# Nanobody mutants against protein-L-isoaspartate O-methyltransferase

The target was protein-L-isoaspartate O-methyltransferase from Devosiaceae.

Target sequence: MVDFDRARAVMVDNQVRTCNVTERRLLAVLLSVPRERFVPESRRELAYIDEAIPLTEASAPRYLAAPAPFAKLVQLADIQETERVLDIGAGTGYSTAVLAGLAREVVGVEPDADLAVKARDNLQSLGIENASVVEAGLDAPIKGQGHFDVVILEGAVRNVPESAFLALRDGGRLIALVQEGLTGTAHVFVKVGKDIASRAEFNTSIPPLPVAKAPEQFVF

Starting nanobody, numbered sequentially along the chain: DVQLVESGGGLVQAGGSLRVSCAASGRTSGLDIMGWFRQAPGKEREFVAAIDLSDGSTYYADSVKGRFTISRDSAKNTVYLQMNSLKPEDTAVYYCAAREPNDLIPGRLFYNIHYWGQGTQVTVSS

The predicted pose of the binder on its target:
């Protein structure tokens, strides 16, 4: 019998805090969200291991990111309780639930219909009122939602989709892990008018997010 | 240092009504939210209803909206769950839950549940 409350505390102490995640609100939320609810029943006993967990049975499955890399990306976003967050690649809703503890409102985006249903069910069963999940493509325009203070992509991407930047308010920030070869680099992108400024922050690894490839590029 | 005691569970026919109550004792002045979760056999514990003790705001799971009503008697440190139009799928152990404020994540309903009751069985026969 797994004591999930103890396993969660150990995850925070031994995986998250040891990777320079020190923001107190984030640590409190990570202690509060039952990660085991967000993994398939067959993998529940492994919910707190220091690895990504497959969420689907496909040969290229969707993943729940390992706790430490996920927590580092969320800390990088520096989310304020007054802010609106767009969570791209919500999966079963774990990231959305954590972000909902930090932000005023979270909108998750998940193209897989079964995962989107699971995410909504998980959020509702936990009584989380300030988050929702929309079934939509990861590179599709987010309609009827206004602009967001923060956008987070929940997986490694080769290119950040333009729709994610369009969802960001002027002065807002986007967090993404940009994959270059074998390693990924976490970036903060800041929207300034029509321009995007970016800063590389640290190297880490999370499973890829299946964003549609960029349009065919022409000559240089 | 806070104890929660549920009562009022029992057997009821589908379509019937039942009221469960949860009395809080001990250092209750620090609580900001009380509510109800339930667990059916072989299933995860799930949120049912909550009441914010500071302003009386109420919250419900979609599966019980319009059928269940949470209320409180602040003089007795007691919350009630009135369950109407009961269905067999409402059969579960009903747990009272309470939390103290968490300054680090204020205004979030159940991120930091500190206290649980022992539960009361509600059985809805078809």
């Amino acid at each position: 019998m797994v004591d999930f409350d103890r396993a969660r505390a150990v995850m925070v102490d031994n995986q998250v805090r040891t990777c320079n995640v020190t923001e107190r609100r984030l640590l409190a939320v990570l202690l509060s969200v039952p990660r085991e609810r967000f993994v398939p029943e067959s993998r529940r006993e492994l919910a707190y291991i220091d690895e990504a967990i497959p969420l689907t049975e496909a040969s290229a499955p969707r993943y729940l990111a390992a706790p430490a890399p996920f927590a580092k990306l969320v800390q990088l976003a520096d989310i304020q309780e007054t802010e609106r967050v767009l969570d791209i690649g919500a999966g079963t809703g774990y990231s959305t639930a954590v972000l909902a503890g930090l932000a005023r409102e979270v909108v998750g985006v998940e193209p897989d219909a079964d995962l989107a249903v699971k995410a909504r069910d998980n959020l509702q069963s936990l009584g989380i009122e300030n988050a929702s999940v929309v079934e939509a493509g990861l590179d599709a325009p987010i309609k009827g939602q206004g602009h967001f203070d923060v956008v987070i992509l929940e997986g490694a991407v080769r290119n950040v989709p333009e729709s994610a930047f369009l969802a960001l308010r002027d002065g807002g920030r986007l967090i993404a892990l940009v994959q270059e070869g074998l390693t990924g680099t976490a970036h903060v992108f800041v929207k300034v008018g029509k321009d995007i400024a970016s800063r590389a922050e640290f190297n880490t690894s999370i499973p890829p997010l299946p964003v549609a490839k960029a349009p065919e590029q022409f000559v240089f | 240092d806070v104890q929660l005691v549920e009562s009022g569970g029992g057997l009821v026919q589908a379509g019937g009504s039942l009221r469960v109550s949860c009395a809080a004792s001990g250092r209750t002045s620090g609580l900001d939210i009380m509510g109800w979760f339930r667990q059916a056999p072989g299933k995860e514990r799930e949120f049912v209803a909550a009441i914010d003790l500071s302003d009386g705001s109420t919250y419900y799971a979609d599966s019980v909206k319009g059928r269940f009503t949470i209320s409180r008697d602040s003089a007795k440190n007691t919350v009630y769950l009135q369950m109407n139009s009961l269905k067999p799928e409402d059969t579960a152990v009903y747990y009272c839950a309470a939390r103290e404020p968490n300054d680090l994540i204020p205004g979030r309903l159940f991120y930091n549940i500190h206290y649980w009751g022992q539960g009361t069985q509600v059985t809805v026969s078809s």

Every structure and binding outcome described here was computed, not measured.

## 1. Aspartate in place of Tyr59 and Ile105

Set against the starting design, the first incumbent, the mutant with aspartate in place of both Tyr59 and Ile105 was predicted to bind far worse. Tyr59 in CDR2 had rested against target Glu129, and Ile105 in CDR3 against target Val29. The mutant could not be placed reliably. Negative charge plausibly suited neither the acidic neighbour nor the hydrophobic one, but the two effects were not separated.

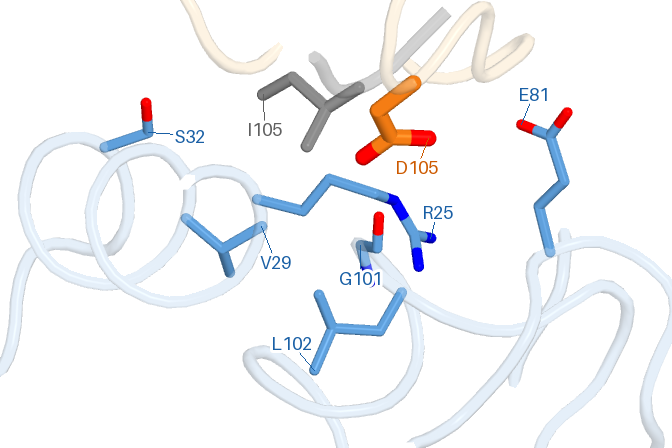
Aspartate (orange) in place of Ile105 (gray), overlaid on the earlier pose near target Arg25, Val29 and Ser32 (blue). In every panel, a dashed line is a polar contact in that particular model; some don't hold up in repeat predictions, and the text doesn't count them.

## 2. Serine in place of Pro106

For serine in place of Pro106, predicted binding was much lower. This CDR3 proline had made no stable target contact, and the mutant's position was uncertain, so contacts did not explain the loss. The rigid ring may have helped shape the loop in this design.

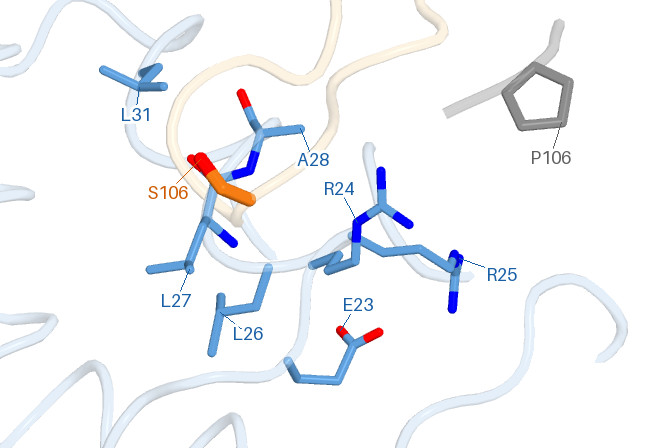
Serine in place of Pro106, overlaid on the earlier pose near target Arg24, Arg25 and Ala28.

## 3. Tryptophan in place of Leu104, leucine in place of Tyr111

With tryptophan in place of Leu104 and leucine in place of Tyr111, the binder fell far short of the incumbent in the predictions. In CDR3, Leu104 had lain against target Arg24 and Ala28, while Tyr111 had covered target Ser32, Val33 and Ile128. No dependable complex emerged. Enlarging one side chain or shrinking the other could have spoiled the fit.

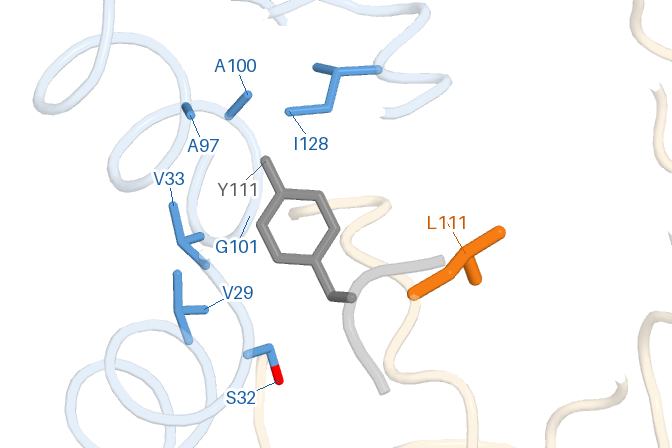
Leucine in place of Tyr111, superimposed on the earlier pose beside target Ser32, Val33 and Ile128.

## 4. Asparagine in place of Tyr59 and Tyr111

Asparagine in place of both Tyr59 and Tyr111 probably left the binder holding much less tightly, according to the prediction. The tyrosines had met target Glu129 and the Ser32, Val33 and Ile128 patch, respectively, and the mutant found no convincing placement. Two small amides presumably could not replace the packing surface of two rings.

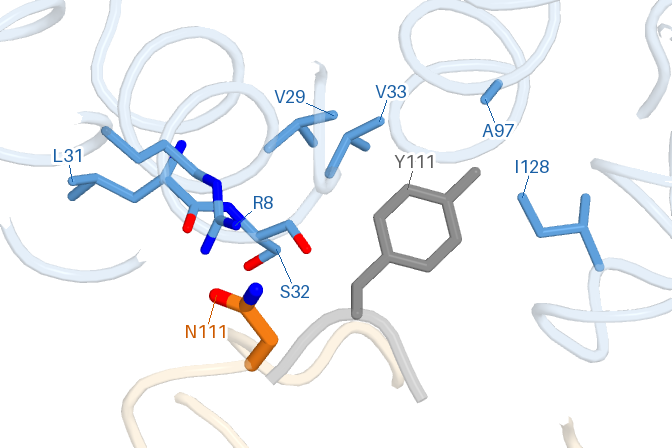
Asparagine in place of Tyr111, laid onto the earlier pose with target Ser32, Val33 and Ile128.

## 5. Lysine in place of Ile33

After lysine was put in place of Ile33, the binder was expected to bind far more tightly, and it became the incumbent. The CDR1 isoleucine had lacked a consistent target contact, and the lysine only grazed target Glu129. Elsewhere, binder Asp62 gained a backbone hydrogen bond to target Gln124, and binder Leu109 settled against target Gly101. Attraction between opposite charges may have improved the seating, although so light a contact hardly explained the whole gain.

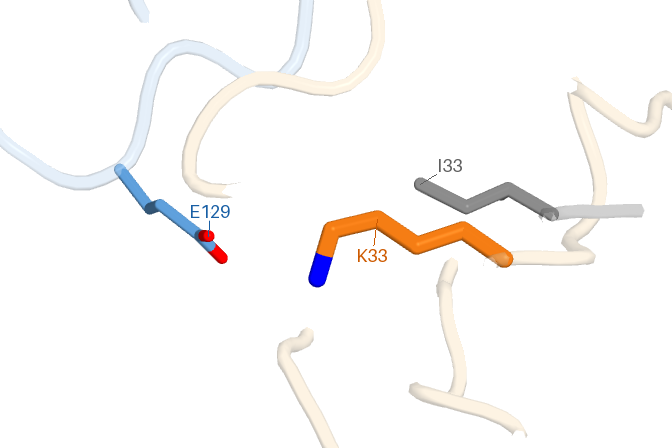
Lysine in place of Ile33, shown with target Glu129.

## 6. Serine in place of Pro106, asparagine in place of Leu109

Applied together, serine in place of Pro106 and asparagine in place of Leu109 were predicted to benefit binding, and both were carried forward. The proline had merely brushed target Glu81, whereas serine lay against target Gly101 and formed a backbone-to-backbone hydrogen bond with it. Leu109 had touched target Ala100, Gly101, Ile128 and Asn130; asparagine kept only Ile128.

Binder Phe110 gained a main-chain hydrogen bond with target Gly127, while binder Arg108 lost its bond to the backbone of target Ala103. CDR3 seemed to have resettled. Since serine alone had fared badly in mutant 2, its effect apparently depended on Lys33, Asn109 or both.

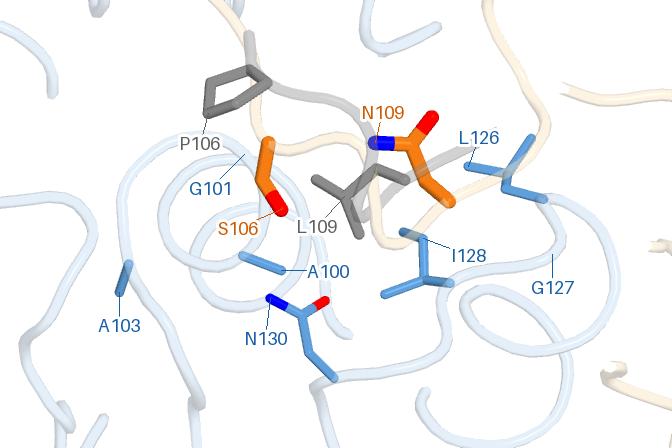
Serine in place of Pro106 and asparagine in place of Leu109, with target Ala100, Gly101, Ile128 and Asn130.

## 7. Tyrosine in place of Ser106, tryptophan in place of Phe110

Compared with the incumbent, the mutant with tyrosine in place of Ser106 and tryptophan in place of Phe110 had far inferior computed binding. Tyrosine preserved the bond with target Gly101 and also reached target Arg104 and Asn130. Tryptophan leaned on target Gly127 but lacked phenylalanine's backbone bonds with target Leu126 and Gly127, and binder Arg108 lost its backbone bond with target Glu129. The new contacts, including hydrogen bonds from binder Asn109, apparently could not offset the disrupted backbone pairing.

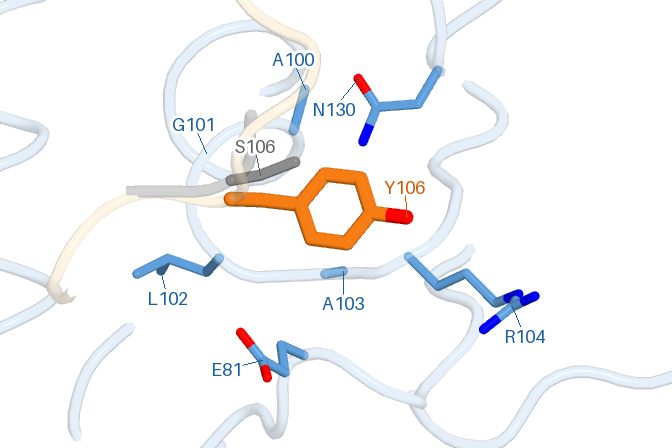
Tyrosine in place of Ser106, near target Gly101, Arg104 and Asn130.

## 8. Leucine in place of Ile105, tyrosine in place of Asn112

For leucine in place of Ile105 with tyrosine in place of Asn112, modelled binding was much lower. Leucine still met target Ala28 and Val29, and residue 112, also in CDR3, only skimmed target Ser32 before and after. Binder Asn109 gained a hydrogen bond to the backbone of target Ala100, while binder Arg108 lost its backbone pairing with target Glu129. This suggested a loop shift, which either mutation might have caused.

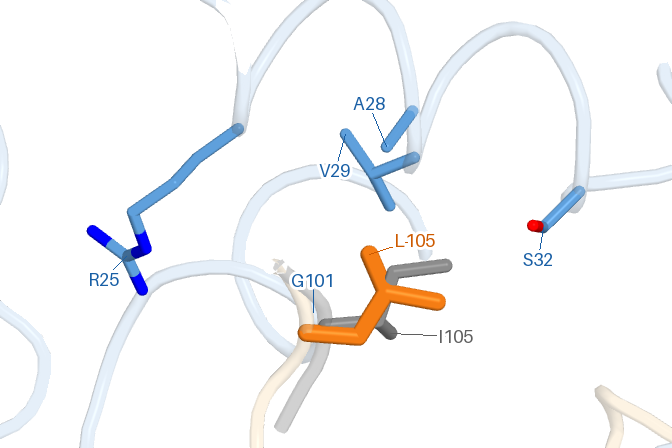
Leucine in place of Ile105, beside target Ala28, Val29 and Ser32.

## 9. Leucine in place of Tyr59

With leucine in place of Tyr59, the binder was predicted to underperform the incumbent. The tyrosine had stretched across target Gly127, Ile128 and Glu129, hydrogen bonding to target Gln124 and the Ile128 backbone. Leucine retained only the packing against Gly127 and Glu129. The incumbent's salt bridge between binder Lys33 and target Glu129 also disappeared, as did packing against target Arg24 and Asn130. A flat ring probably fitted this stretch better than a branched side chain.

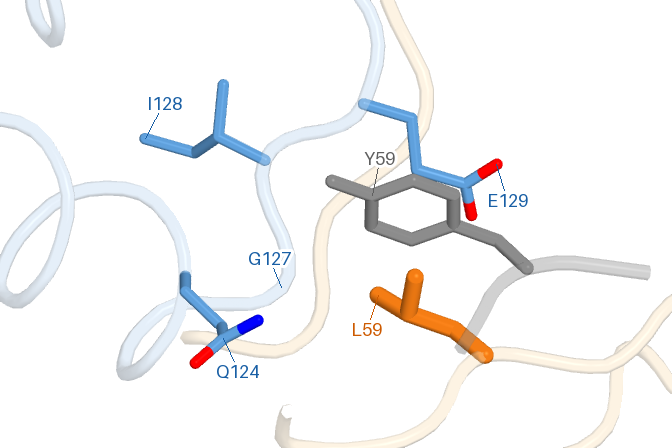
Leucine in place of Tyr59, with target Gln124, Gly127, Ile128 and Glu129.

## 10. Leucine in place of Tyr111

As modelled, leucine in place of Tyr111 probably left binding about as tight, and the incumbent stayed. Leucine kept the contacts with target Val33 and Ile128 but gave up those with Ser32 and Leu126. Covering that hydrophobic pair appeared sufficient. This cast suspicion on Trp104 in mutant 3, although that mutant had a different background.

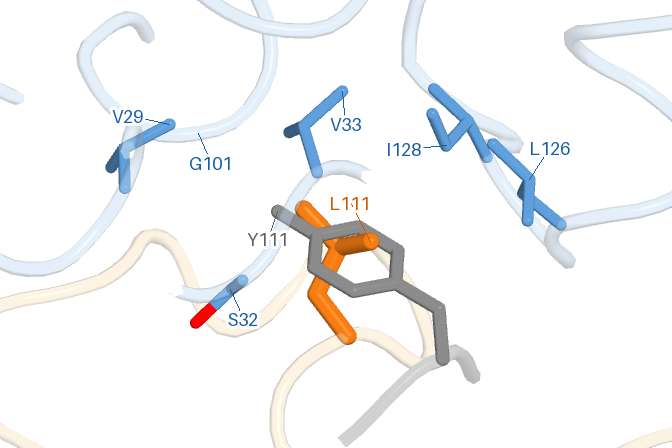
Leucine in place of Tyr111, among target Ser32, Val33, Leu126 and Ile128.

## 11. Lysine in place of Gly107

After lysine went in place of Gly107, the binder was predicted to bind more tightly and became the incumbent. Neither residue made lasting contact with the target from this CDR3 position, and binder Glu44 lost its salt bridge with target Arg37, so the contacts left the gain unexplained. Replacing a flexible glycine may have steadied the loop.

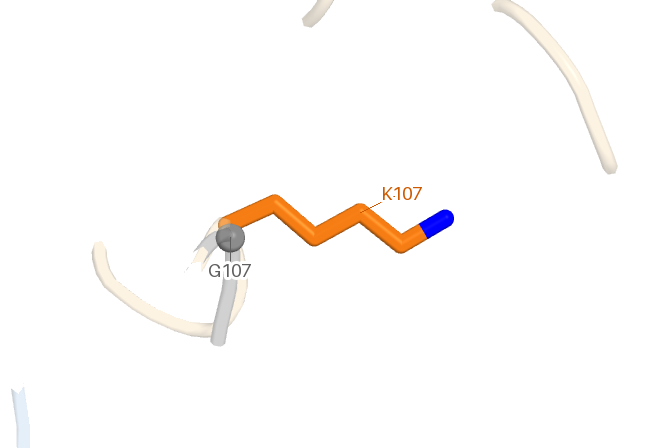
Lysine in place of Gly107, with no target residue near enough to draw.

## 12. Leucine in place of Asn109

Applied to this binder, leucine in place of Asn109 was predicted to be highly detrimental. Asparagine had touched only target Ile128, and leucine added target Ala100 and Gly101. Binder Glu44 and Tyr111 gained contacts too, but binder Arg108 lost its salt bridge with target Glu129, and binder Phe110 its backbone bond with target Leu126. This reversal isolated the value of Asn109 in the incumbent. The bulkier leucine perhaps gained its packing by displacing its neighbours.

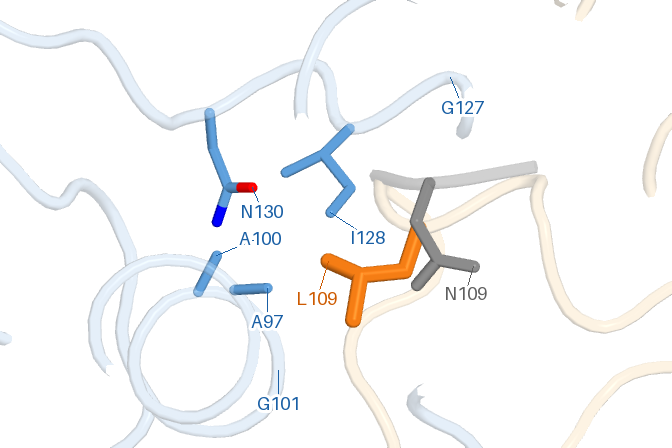
Leucine in place of Asn109, near target Ala100, Gly101 and Ile128.

## 13. Phenylalanine in place of Tyr59, alanine in place of Ser106

Set against the incumbent, the mutant with phenylalanine in place of Tyr59 and alanine in place of Ser106 was about equal in computed binding and was not adopted. Phenylalanine lost both of tyrosine's hydrogen bonds but still covered target Gly127, Ile128 and Glu129. Alanine reproduced serine's packing and backbone bond with target Gly101. Neither hydroxyl seemed essential, unless opposing effects cancelled.

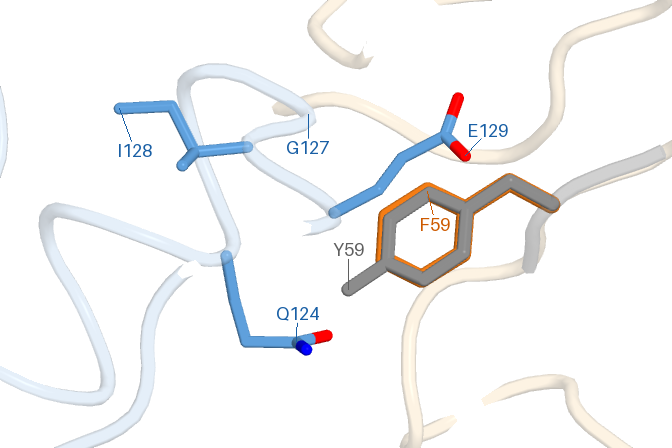
Phenylalanine in place of Tyr59, beside target Gln124, Gly127, Ile128 and Glu129.

## 14. Lysine in place of Arg108

For lysine in place of Arg108, predicted binding held steady, and arginine was retained. Lysine preserved the backbone bond with target Glu129 and the packing against Glu129 and Asn130. It lost the Glu129 salt bridge and a hydrogen bond to the backbone of target Arg104, while binder Glu44 regained its salt bridge with target Arg37. Backbone pairing and a long side chain may have mattered more here than arginine's particular tip.

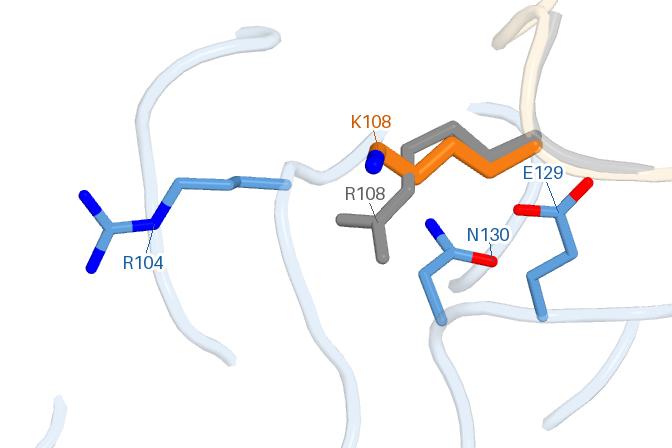
Lysine in place of Arg108, with target Arg104, Glu129 and Asn130.

## 15. Tryptophan in place of Ile105

With tryptophan in place of Ile105, the modelled binder greatly underperformed the incumbent. Isoleucine had sat against Ala28 and Val29 on a target helix; tryptophan kept Ala28 but traded Val29 for target Gly101. Binder Arg108 lost its backbone bond, packing and salt bridge with target Glu129, although binder Glu44 and Asn109 gained polar contacts. The large ring probably pushed CDR3 out of position.

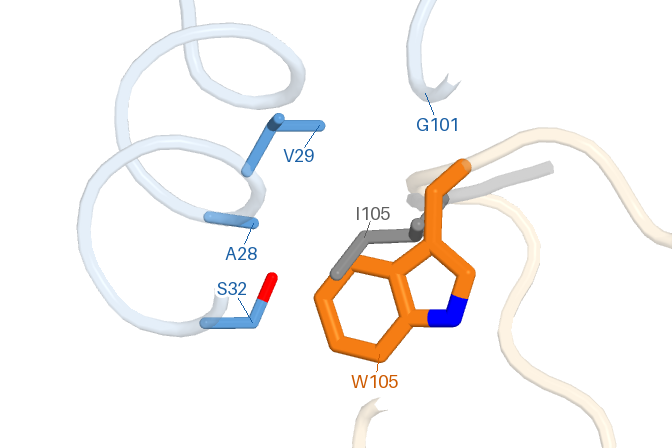
Tryptophan in place of Ile105, near target Ala28, Val29, Ser32 and Gly101.

## 16. Leucine in place of Ile105

By prediction, leucine in place of Ile105 probably left the binder holding far less tightly. Both isomers contacted target Ala28 and Val29. However, binder Arg108 lost its salt bridge with target Glu129 and binder Phe110 its backbone bond with target Leu126, while binder Glu44 re-engaged target Arg37. Leucine thus did harm without the Tyr112 of mutant 8. Isoleucine's branching close to the backbone may have set the loop's geometry.

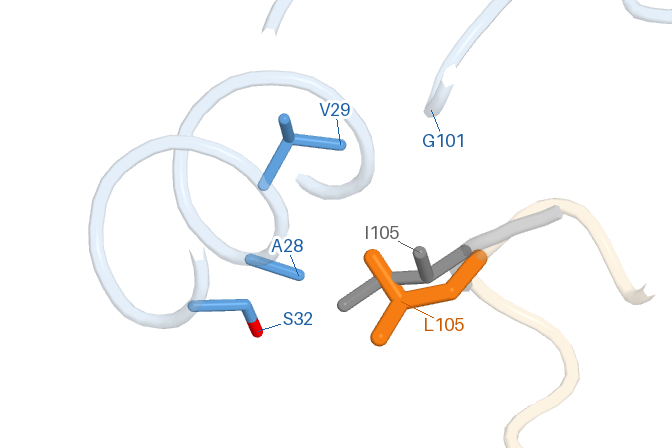
Leucine in place of Ile105, with target Ala28, Val29, Ser32 and Gly101.

## 17. Leucine in place of Asn109, tyrosine in place of His114

After leucine was put in place of Asn109 and tyrosine in place of His114, the binder was expected to bind far more loosely. Asn109 had rested on target Ile128, whereas His114 in CDR3 had no persistent contact. The mutant complex was too uncertain to interpret. Leucine alone had been damaging in mutant 12, so tyrosine's contribution remained unknown.

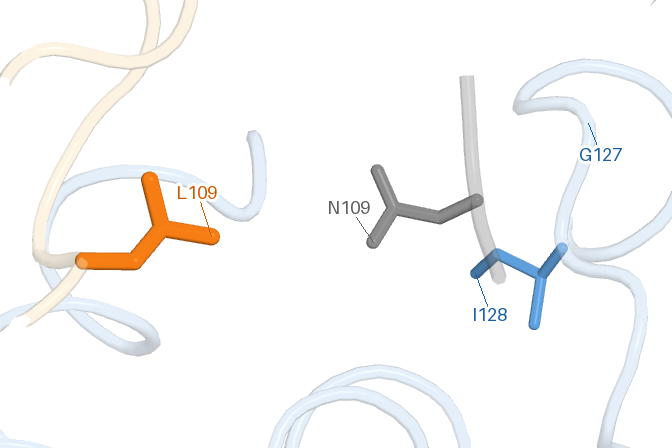
Leucine in place of Asn109, overlaid on the earlier pose beside target Gly127 and Ile128.

## The best design and what the predictions favoured

Mutant 11 was the best design, with a confidently modelled interface and far better predicted binding than the start. It carried lysine in place of Ile33, serine in place of Pro106, lysine in place of Gly107 and asparagine in place of Leu109.

Final sequence: DVQLVESGGGLVQAGGSLRVSCAASGRTSGLDKMGWFRQAPGKEREFVAAIDLSDGSTYYADSVKGRFTISRDSAKNTVYLQMNSLKPEDTAVYYCAAREPNDLISKRNFYNIHYWGQGTQVTVSS

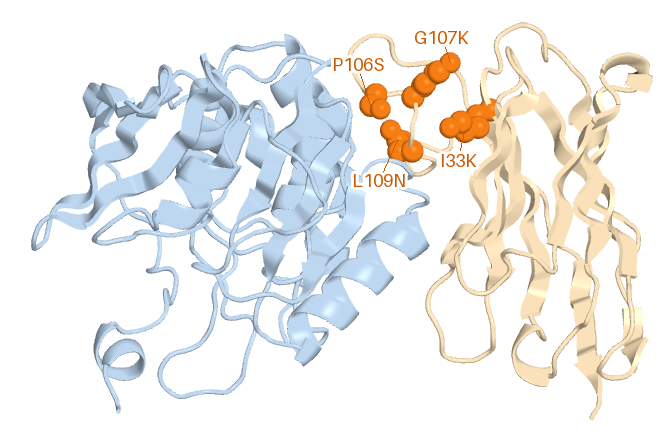
The whole final complex, with the target pale blue, the binder pale orange and the side chains that differ from the start as orange spheres.

The predictions favoured a binder that followed the target from Gln124 to Asn130, pairing with its backbone through framework Phe47 and CDR3 Arg108 and Phe110. Around that stretch they preferred lysine at binder position 33, opposite target Glu129, an aromatic ring at 59, and asparagine at 109. Arginine or lysine served at 108, and tyrosine or leucine at 111. Binder Glu44 and Asp62 added framework contacts with target Arg44 and Gln124, respectively, but were never varied.

Against the target helix bearing Ala28 and Val29, the favoured design kept Leu104 and Ile105. Once Lys33 and Asn109 were present, a small residue at 106 suited target Gly101, and lysine was preferred to glycine at 107.

The changes to avoid, on these predictions, were leucine or tryptophan at 105 and leucine at 59 or 109, along with paired bulky replacements at 106 and 110. Extra packing was generally a poor trade when it disturbed CDR3's backbone pairing with the target.